The target is a phage gp6-like head-tail connector protein from Bacteroidales: MELPISLELAKAHLRVGDSSHDDELIAAKLEMAFGVAEDATNRTLRTMSVDELPPAVCAAILLILGTLYDNESDNVVGRSVSELSLTAEKLLLPWRITPYGDV

The starting binder is a nanobody: QWQLVESGGGLVQAGGSLRLSCTASGFTFSDKFTGWYRQTAGNEREWVAFITNVGVPLYADSVKGRFTISRDNAKNTVYLQMNSLKPEDTAVYYCATEPDEDVEDVELGFYWGQGTPVTVSS

Here is the predicted structure of the unmutated complex.
């Protein structure tokens, strides 16, 4: 499963350096961050190419990833973008598609 | 007052170079995702380059290897070094940054500058 955000970019954002200790965990958390953003935008984001992924959406996913990574104890139960990052919510909102139109 | 000011645009021959600058006032870039978009008449804005809040650069395929984005936190400025310019790079270049809590007028999720025109002649 190849995401339009590389593991290298995710690791750089999390500032884990050259360590590979958390690679599987970071990859799993990145998938979760994509899921949160996809729910918030009602878009299929994970199958986009790197050039197709809007940079605002990329920024939001990385911010969500940071929150998920910092809370390894699973204390963050909510699926809402605003519960994870208010800045991420602002970045994602213009990209949201609703089934009843944009209101 | 919040403001993004782009500079460094102009007319250049194909194969030439330009360096764009985006300077912020009223806020700082040091913790913000910031990037460059470009737009030709009648088209949507096209993403060009993006630098994360930790300084990691990202590029659109069309500019990889030719453009370099960087940030100077001391000058509160983001740069786009554009080398090996092609006529296809002709556009108005816009600086865009991650909104702060106080910024309400965002477009495509970013707060935008007014743009700097770049023309690459053949």
């Amino acid at each position: 499963m190849e995401l339009p955000i590389s593991l290298e970019l995710a690791k750089a954002h999390l500032r884990v350096g050259d360590s590979s200790h958390d690679d599987e965990l970071i990859a799993a958390k990145l998938e979760m961050a994509f899921g949160v953003a996809e729910d918030a935008t009602n878009r299929t984001l994970r199958t986009m190419s790197v050039d197709e992924l809007p940079p605002a959406v990329c920024a939001a996913i990385l911010l969500i990833l940071g929150t998920l990574y910092d809370n390894e104890s699973d204390n963050v139960v909510g699926r809402s973008v605003s519960e994870l990052s208010l800045t991420a919510e602002k970045l994602l909102l213009p990209w949201r598609i609703t089934p009843y139109g944009d209101v | 007052q919040w403001q993004l000011v782009e500079s460094g645009g102009g007319l250049v021959q194909a194969g030439g170079s330009l360096r764009l600058s985006c300077t912020a006032s009223g806020f700082t870039f040091s913790d913000k995702f910031t990037g460059w978009y470009r737009q030709t008449a009648g088209n949507e804005r096209e993403w060009v380059a993006f630098i994360t809040n930790v300084g990691v650069p990202l590029y659109a395929d069309s500019v990889k290897g030719r453009f370099t984005i960087s940030r100077d936190n001391a000058k509160n400025t983001v740069y786009l070094q554009m080398n090996s310019l092609k006529p296809e790079d002709t556009a108005v270049y816009y600086c865009a940054t991650e909104p702060d809590e106080d910024v309400e007028d965002v477009e495509l999720g970013f707060y935008w500058g007014q743009g700097t025109p770049v023309t690459v002649s053949s």

Residues are numbered sequentially along each chain, not by an antibody scheme, and belong to the binder unless marked as the target's. All structures and binding outcomes here are computed predictions, untested by experiment.

The site is largely helical and hydrophobic. Binder residues Y37, W47, F50 and F110 gather around target P55, while F33 in CDR1 lies against target H13, A59, L62 and L63. CDR2 reaches target L9 and R15, and CDR3 runs along target T87, K90, L91 and W95. Each mutant is compared with the reference, the best design so far, which at first is the starting nanobody.

The first mutant combines G109Y and F110I in CDR3. G109 grazes target A56, K90, L91, P94 and W95, and F110 rests on target P55, A56 and L91. The pair is expected to weaken binding. The mutant cannot be placed reliably on the target, so contacts cannot explain the loss.

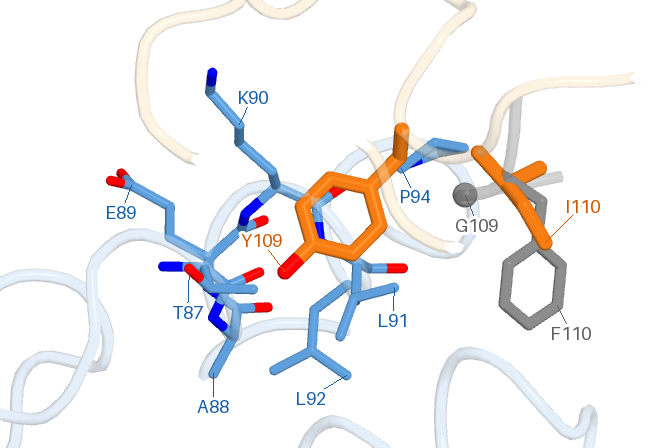
G109Y and F110I near target K90, L91 and P94, with old side chains gray, new ones orange and target residues blue. The close-ups each come from a single predicted structure, whose polar contacts are dashed; only those that persist from model to model count as bonds in the text.

Next come E98D, shortening a CDR3 residue that touches target T87, and G109N, giving the glycine a polar side chain. Predicted affinity is lower than the reference's. No dependable complex emerges, and either substitution could be responsible.

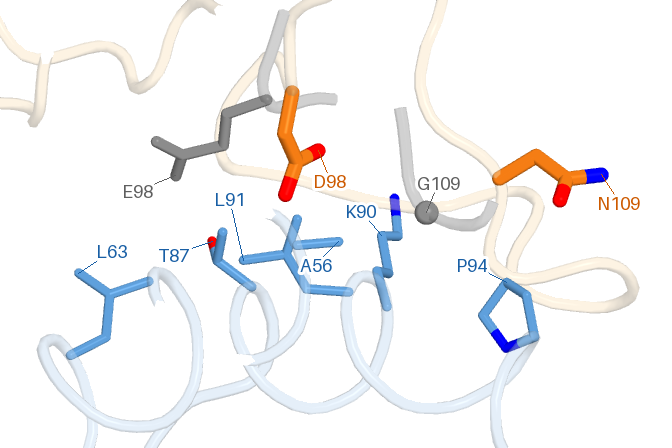
E98D and G109N near target A56, T87 and L91.

V56Y replaces a CDR2 valine that leans on target L9. In predicted binding, the advantage goes to the mutant. The tyrosine spans target E8, L9 and A12, and nearby V54 gains contact with target H13. The ring probably covers helix surface that valine is too short to reach. Y56 joins the reference.

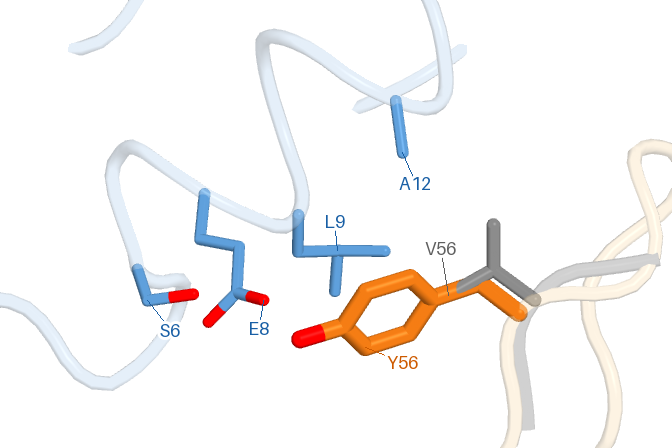
V56Y beside target E8, L9 and A12.

T52I in CDR2 is paired with P99L in CDR3. T52 only brushes target L9 and L62, as P99 now does target T87 and L91. Swapped into the reference, they sharply impair modelled binding, leaving no trustworthy arrangement. Crowding at 52 or the loss of proline's restraint on the loop might contribute.

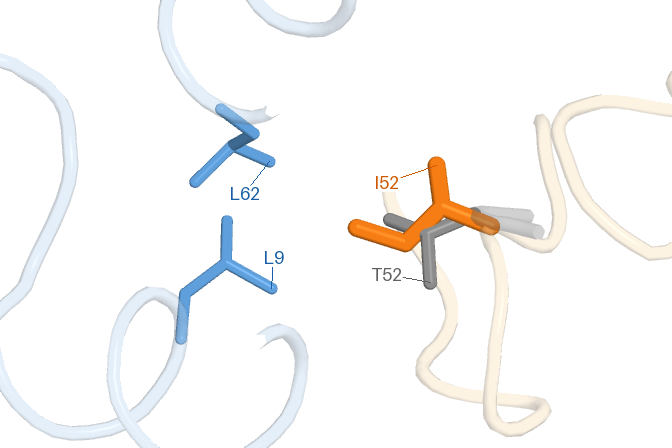
T52I beside target L9 and L62.

G109L changes only the glycine, which skims target A56, L91 and P94. Following this substitution, the target is predicted to be bound far worse than by the reference. The new contacts are uncertain, but there may be no room for a side chain, or the loop may need a backbone shape that only glycine adopts easily.

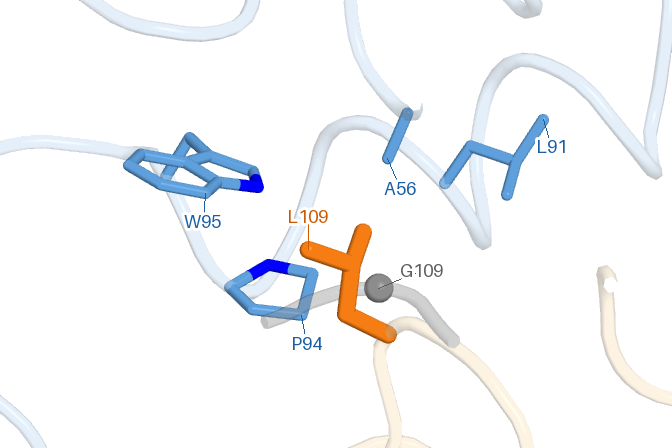
G109L among target A56, L91, P94 and W95.

Y56M and F110L remove two rings, one on target E8, L9 and A12, the other on target P55 and A56. Together they are expected to weaken binding greatly. No reliable pose results. Both replacements are hydrophobic, which suggests that ring shape matters in at least one place.

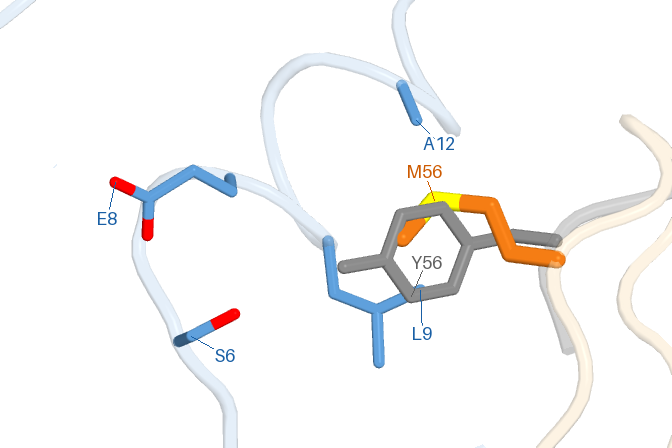
Y56M beside target E8, L9 and A12.

Y59K and G109D put charges at two lightly engaged positions, Y59 of CDR2 near target D51 and G109 near target A56, L91 and P94. Computed affinity falls far below the reference's. The mutant finds no convincing placement. A carboxylate would plausibly be costly among those nonpolar residues, though the lysine's share is unknown.

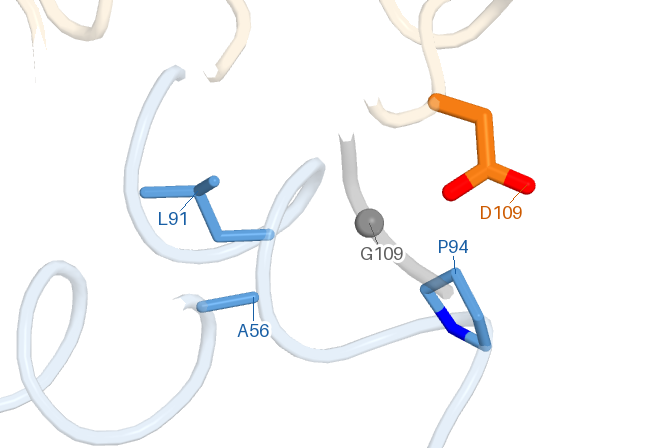
G109D near target A56, L91 and P94.

T52W and G109W put tryptophans where threonine brushes target L9 and L62 and glycine skims target A56, L91 and P94. The prediction favors the reference by a wide margin. Without a dependable structure, excess bulk at one or both positions remains a guess.

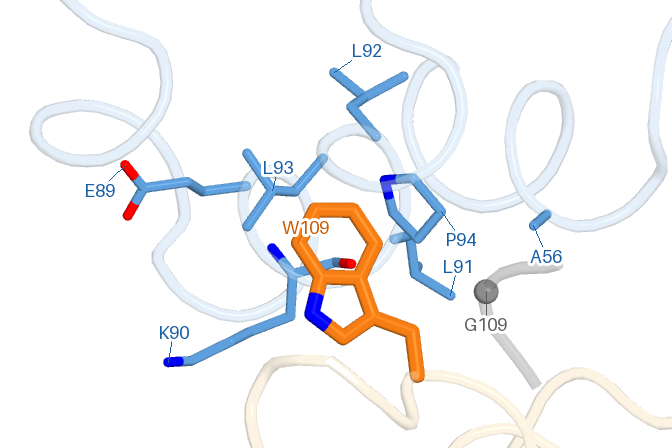
G109W near target A56, K90, L91 and P94.

N53F and E98V replace two polar residues: N53 in CDR2 hardly reaches target H13, and E98 lies on target T87. In the reference background, they strongly boost predicted binding. F53 settles against target H13, A59 and L63, while V98 meets target L91. Both probably bury more hydrophobic surface, although this mutant cannot divide the credit. Both are carried forward.

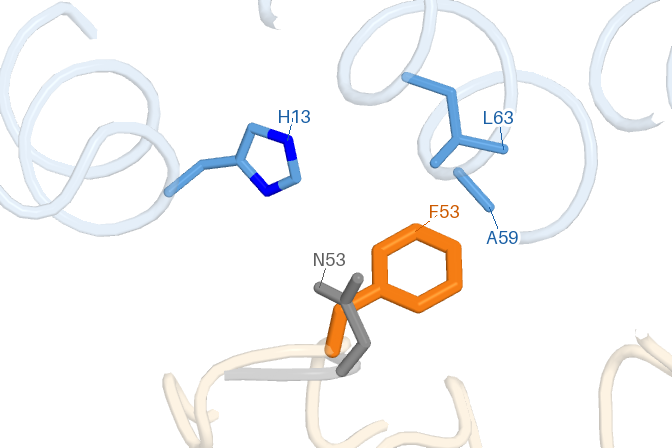
N53F facing target H13, A59 and L63.

T52I now appears alone, at the threonine just within reach of target L9 and L62. The target is expected to be bound less well than by the new reference. Isoleucine contacts target L9, H13 and L62, and binder L58 closes on target L9. Added contact is thus no guarantee of improvement; perhaps threonine's smaller size or its hydroxyl suits the loop.

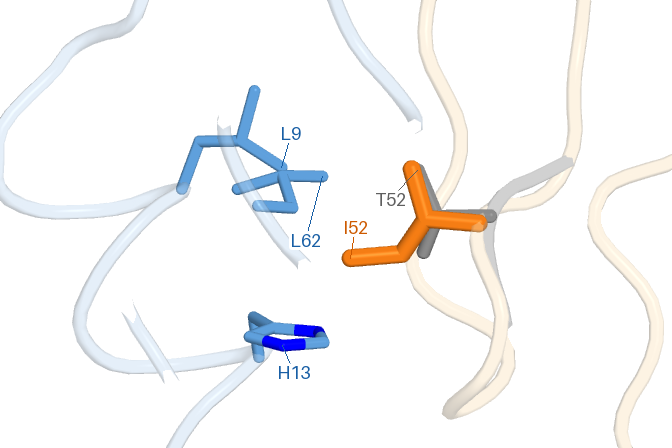
T52I among target L9, H13 and L62.

L58M alters a CDR2 residue loosely adjoining target L9 and C58, while F110W enlarges the ring on target P55 and A56. The combination is predicted to reduce binding. Methionine engages both its neighbors more fully and tryptophan keeps the same partners, so the contacts do not account for the decline.

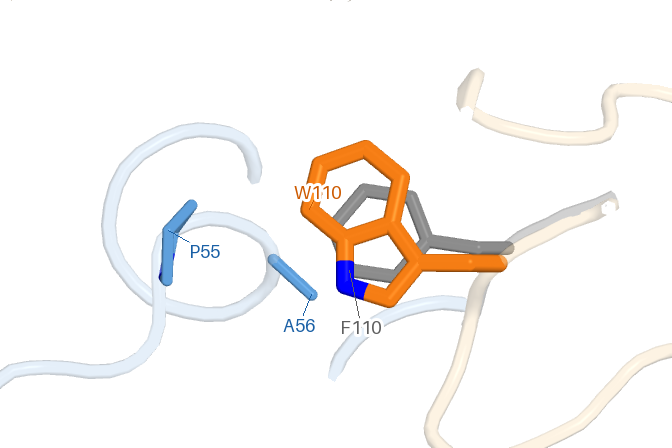
F110W over target P55 and A56.

F33V shrinks the CDR1 ring, which in the current reference sits on target P55, C58 and A59. Modelled affinity is much lower. No credible bound arrangement remains, possibly because valine leaves a hollow in the middle of the interface.

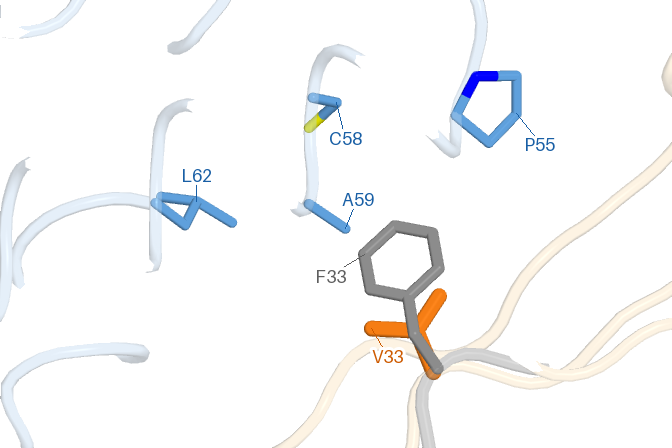
F33V facing target P55, C58, A59 and L62.

T52M puts a long, flexible side chain where threonine grazes target L9 and L62. In computed binding, the reference has a large advantage. The mutant's position on the target is unresolved. Taken with isoleucine and the tryptophan double mutant, this suggests that position 52 has little space to spare.

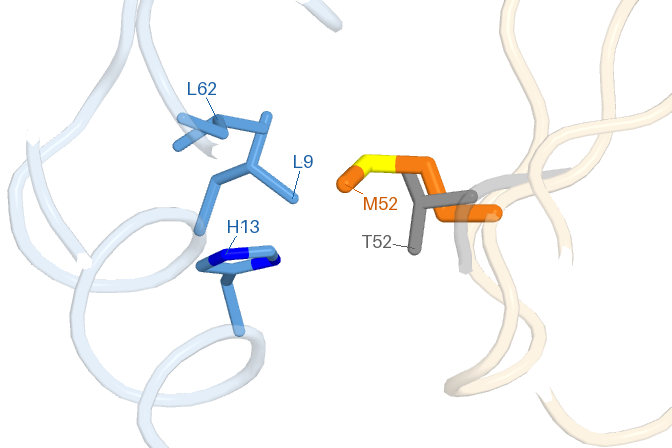
T52M among target L9, H13 and L62.

L108G removes the CDR3 side chain resting on target W95. Introduced into the reference, it leaves predicted binding about the same. Glycine makes only glancing contact with target A56, P94 and W95, so the leucine's packing seems to contribute little. The reference keeps L108.

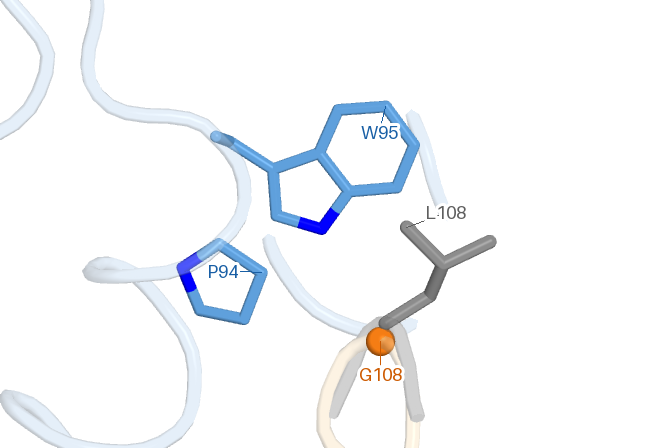
L108G beside target P94 and W95.

V98Q exchanges the valine on target L91 for a longer, polar residue. After this substitution, the target is expected to be held less tightly. Glutamine lies on target T87, as the original glutamate does, and V103 gains a backbone hydrogen bond to target K90. These apparently fail to repay the lost hydrophobic contact.

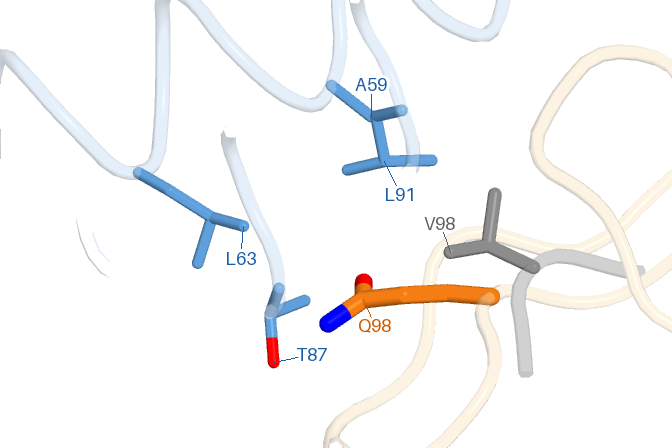
V98Q near target A59, L63, T87 and L91.

F53N and Y56V restore two starting residues, removing the rings on target H13, A59 and L63 and on target E8, L9 and A12. They are predicted to weaken binding severely. N53 just brushes target H13 and L63, and V56 keeps target L9 and A12 but misses E8. F33 also loses its packing against target P55 and C58, and W47 against target D51, so the CDR2 rings together may help seat the rest of the binder.

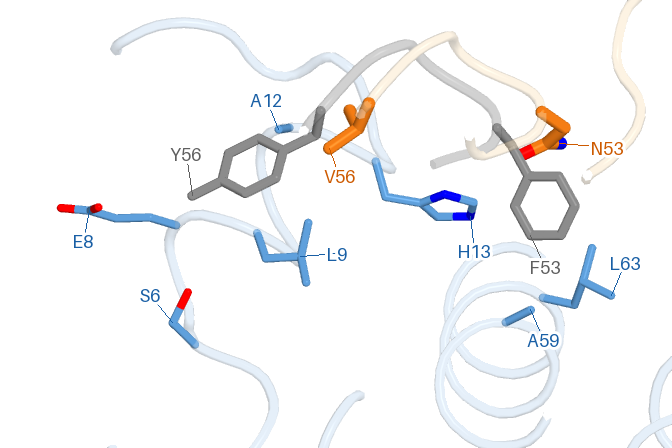
F53N and Y56V near target E8, L9, A12, H13 and L63.

F33W enlarges the ring on target P55, C58 and A59. Its computed affinity is below the reference's. Tryptophan hydrogen-bonds to the backbone of target P55 and contacts target C58, A59 and L62, while binder L58 gains target L9. Despite the new bond, phenylalanine's size probably fits better.

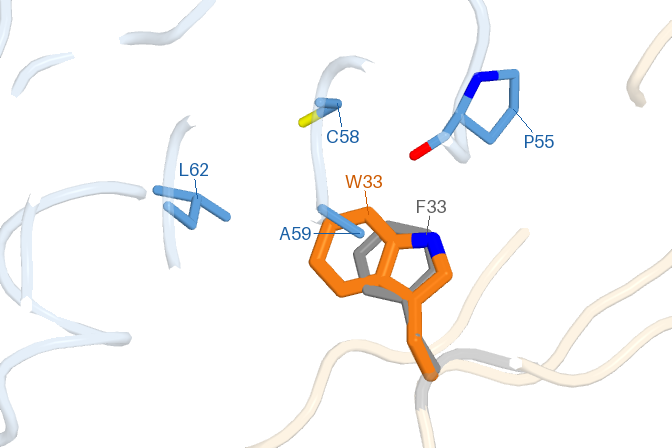
F33W facing target P55, C58, A59 and L62.

F33Y adds a hydroxyl to that same ring, and Y56M replaces the tyrosine along target E8, L9 and A12. Predicted binding heavily favors the reference. The mutant has no reliable placement. Burying a hydroxyl could be costly, but Y56M also occurs in an earlier poorly performing pair, so neither substitution can be singled out.

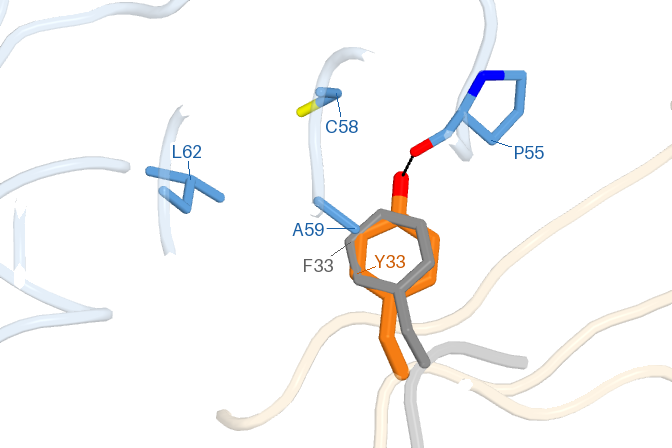
F33Y facing target P55, C58, A59 and L62.

The best design overall carries N53F, V56Y and E98V. It is predicted to bind far better than the starting nanobody, with moderate confidence in the modelled interface.

Its sequence is: QWQLVESGGGLVQAGGSLRLSCTASGFTFSDKFTGWYRQTAGNEREWVAFITFVGYPLYADSVKGRFTISRDNAKNTVYLQMNSLKPEDTAVYYCATVPDEDVEDVELGFYWGQGTPVTVSS

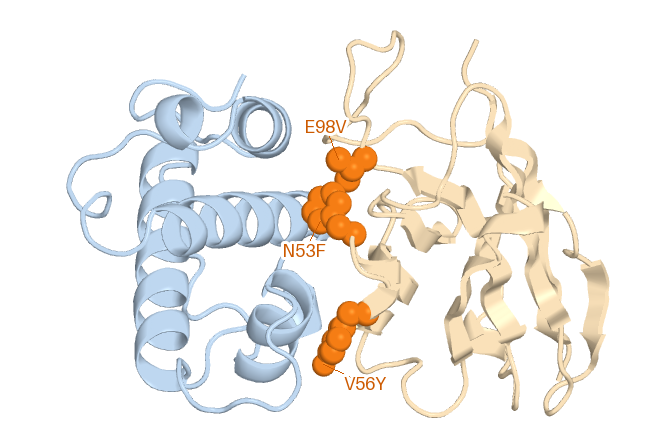
The final complex, with the target pale blue, the binder pale orange, and the side chains from N53F, V56Y and E98V as orange spheres.

For this target, the predictions favor a closely fitted, mostly aromatic surface. F33, Y37, W47, F50 and F110 surround target P55, with phenylalanine preferred at 33 over both smaller and larger side chains. F110 seems worth keeping too, though it is only replaced in pairs. In CDR2, the favored residues are tyrosine at 56 along target E8, L9 and A12, and phenylalanine at 53 against target H13, A59 and L63, the latter never tested alone. Position 98 does best with a compact hydrophobic residue facing target L91.

At the edges of the final model, W47 hydrogen-bonds to the backbone of target D51 and D102 forms a salt bridge with target K90, both untested, while the L108 side chain appears dispensable. The predictions argue against enlarging T52, replacing G109, returning 98 to a long polar residue, or stripping the rings from CDR2.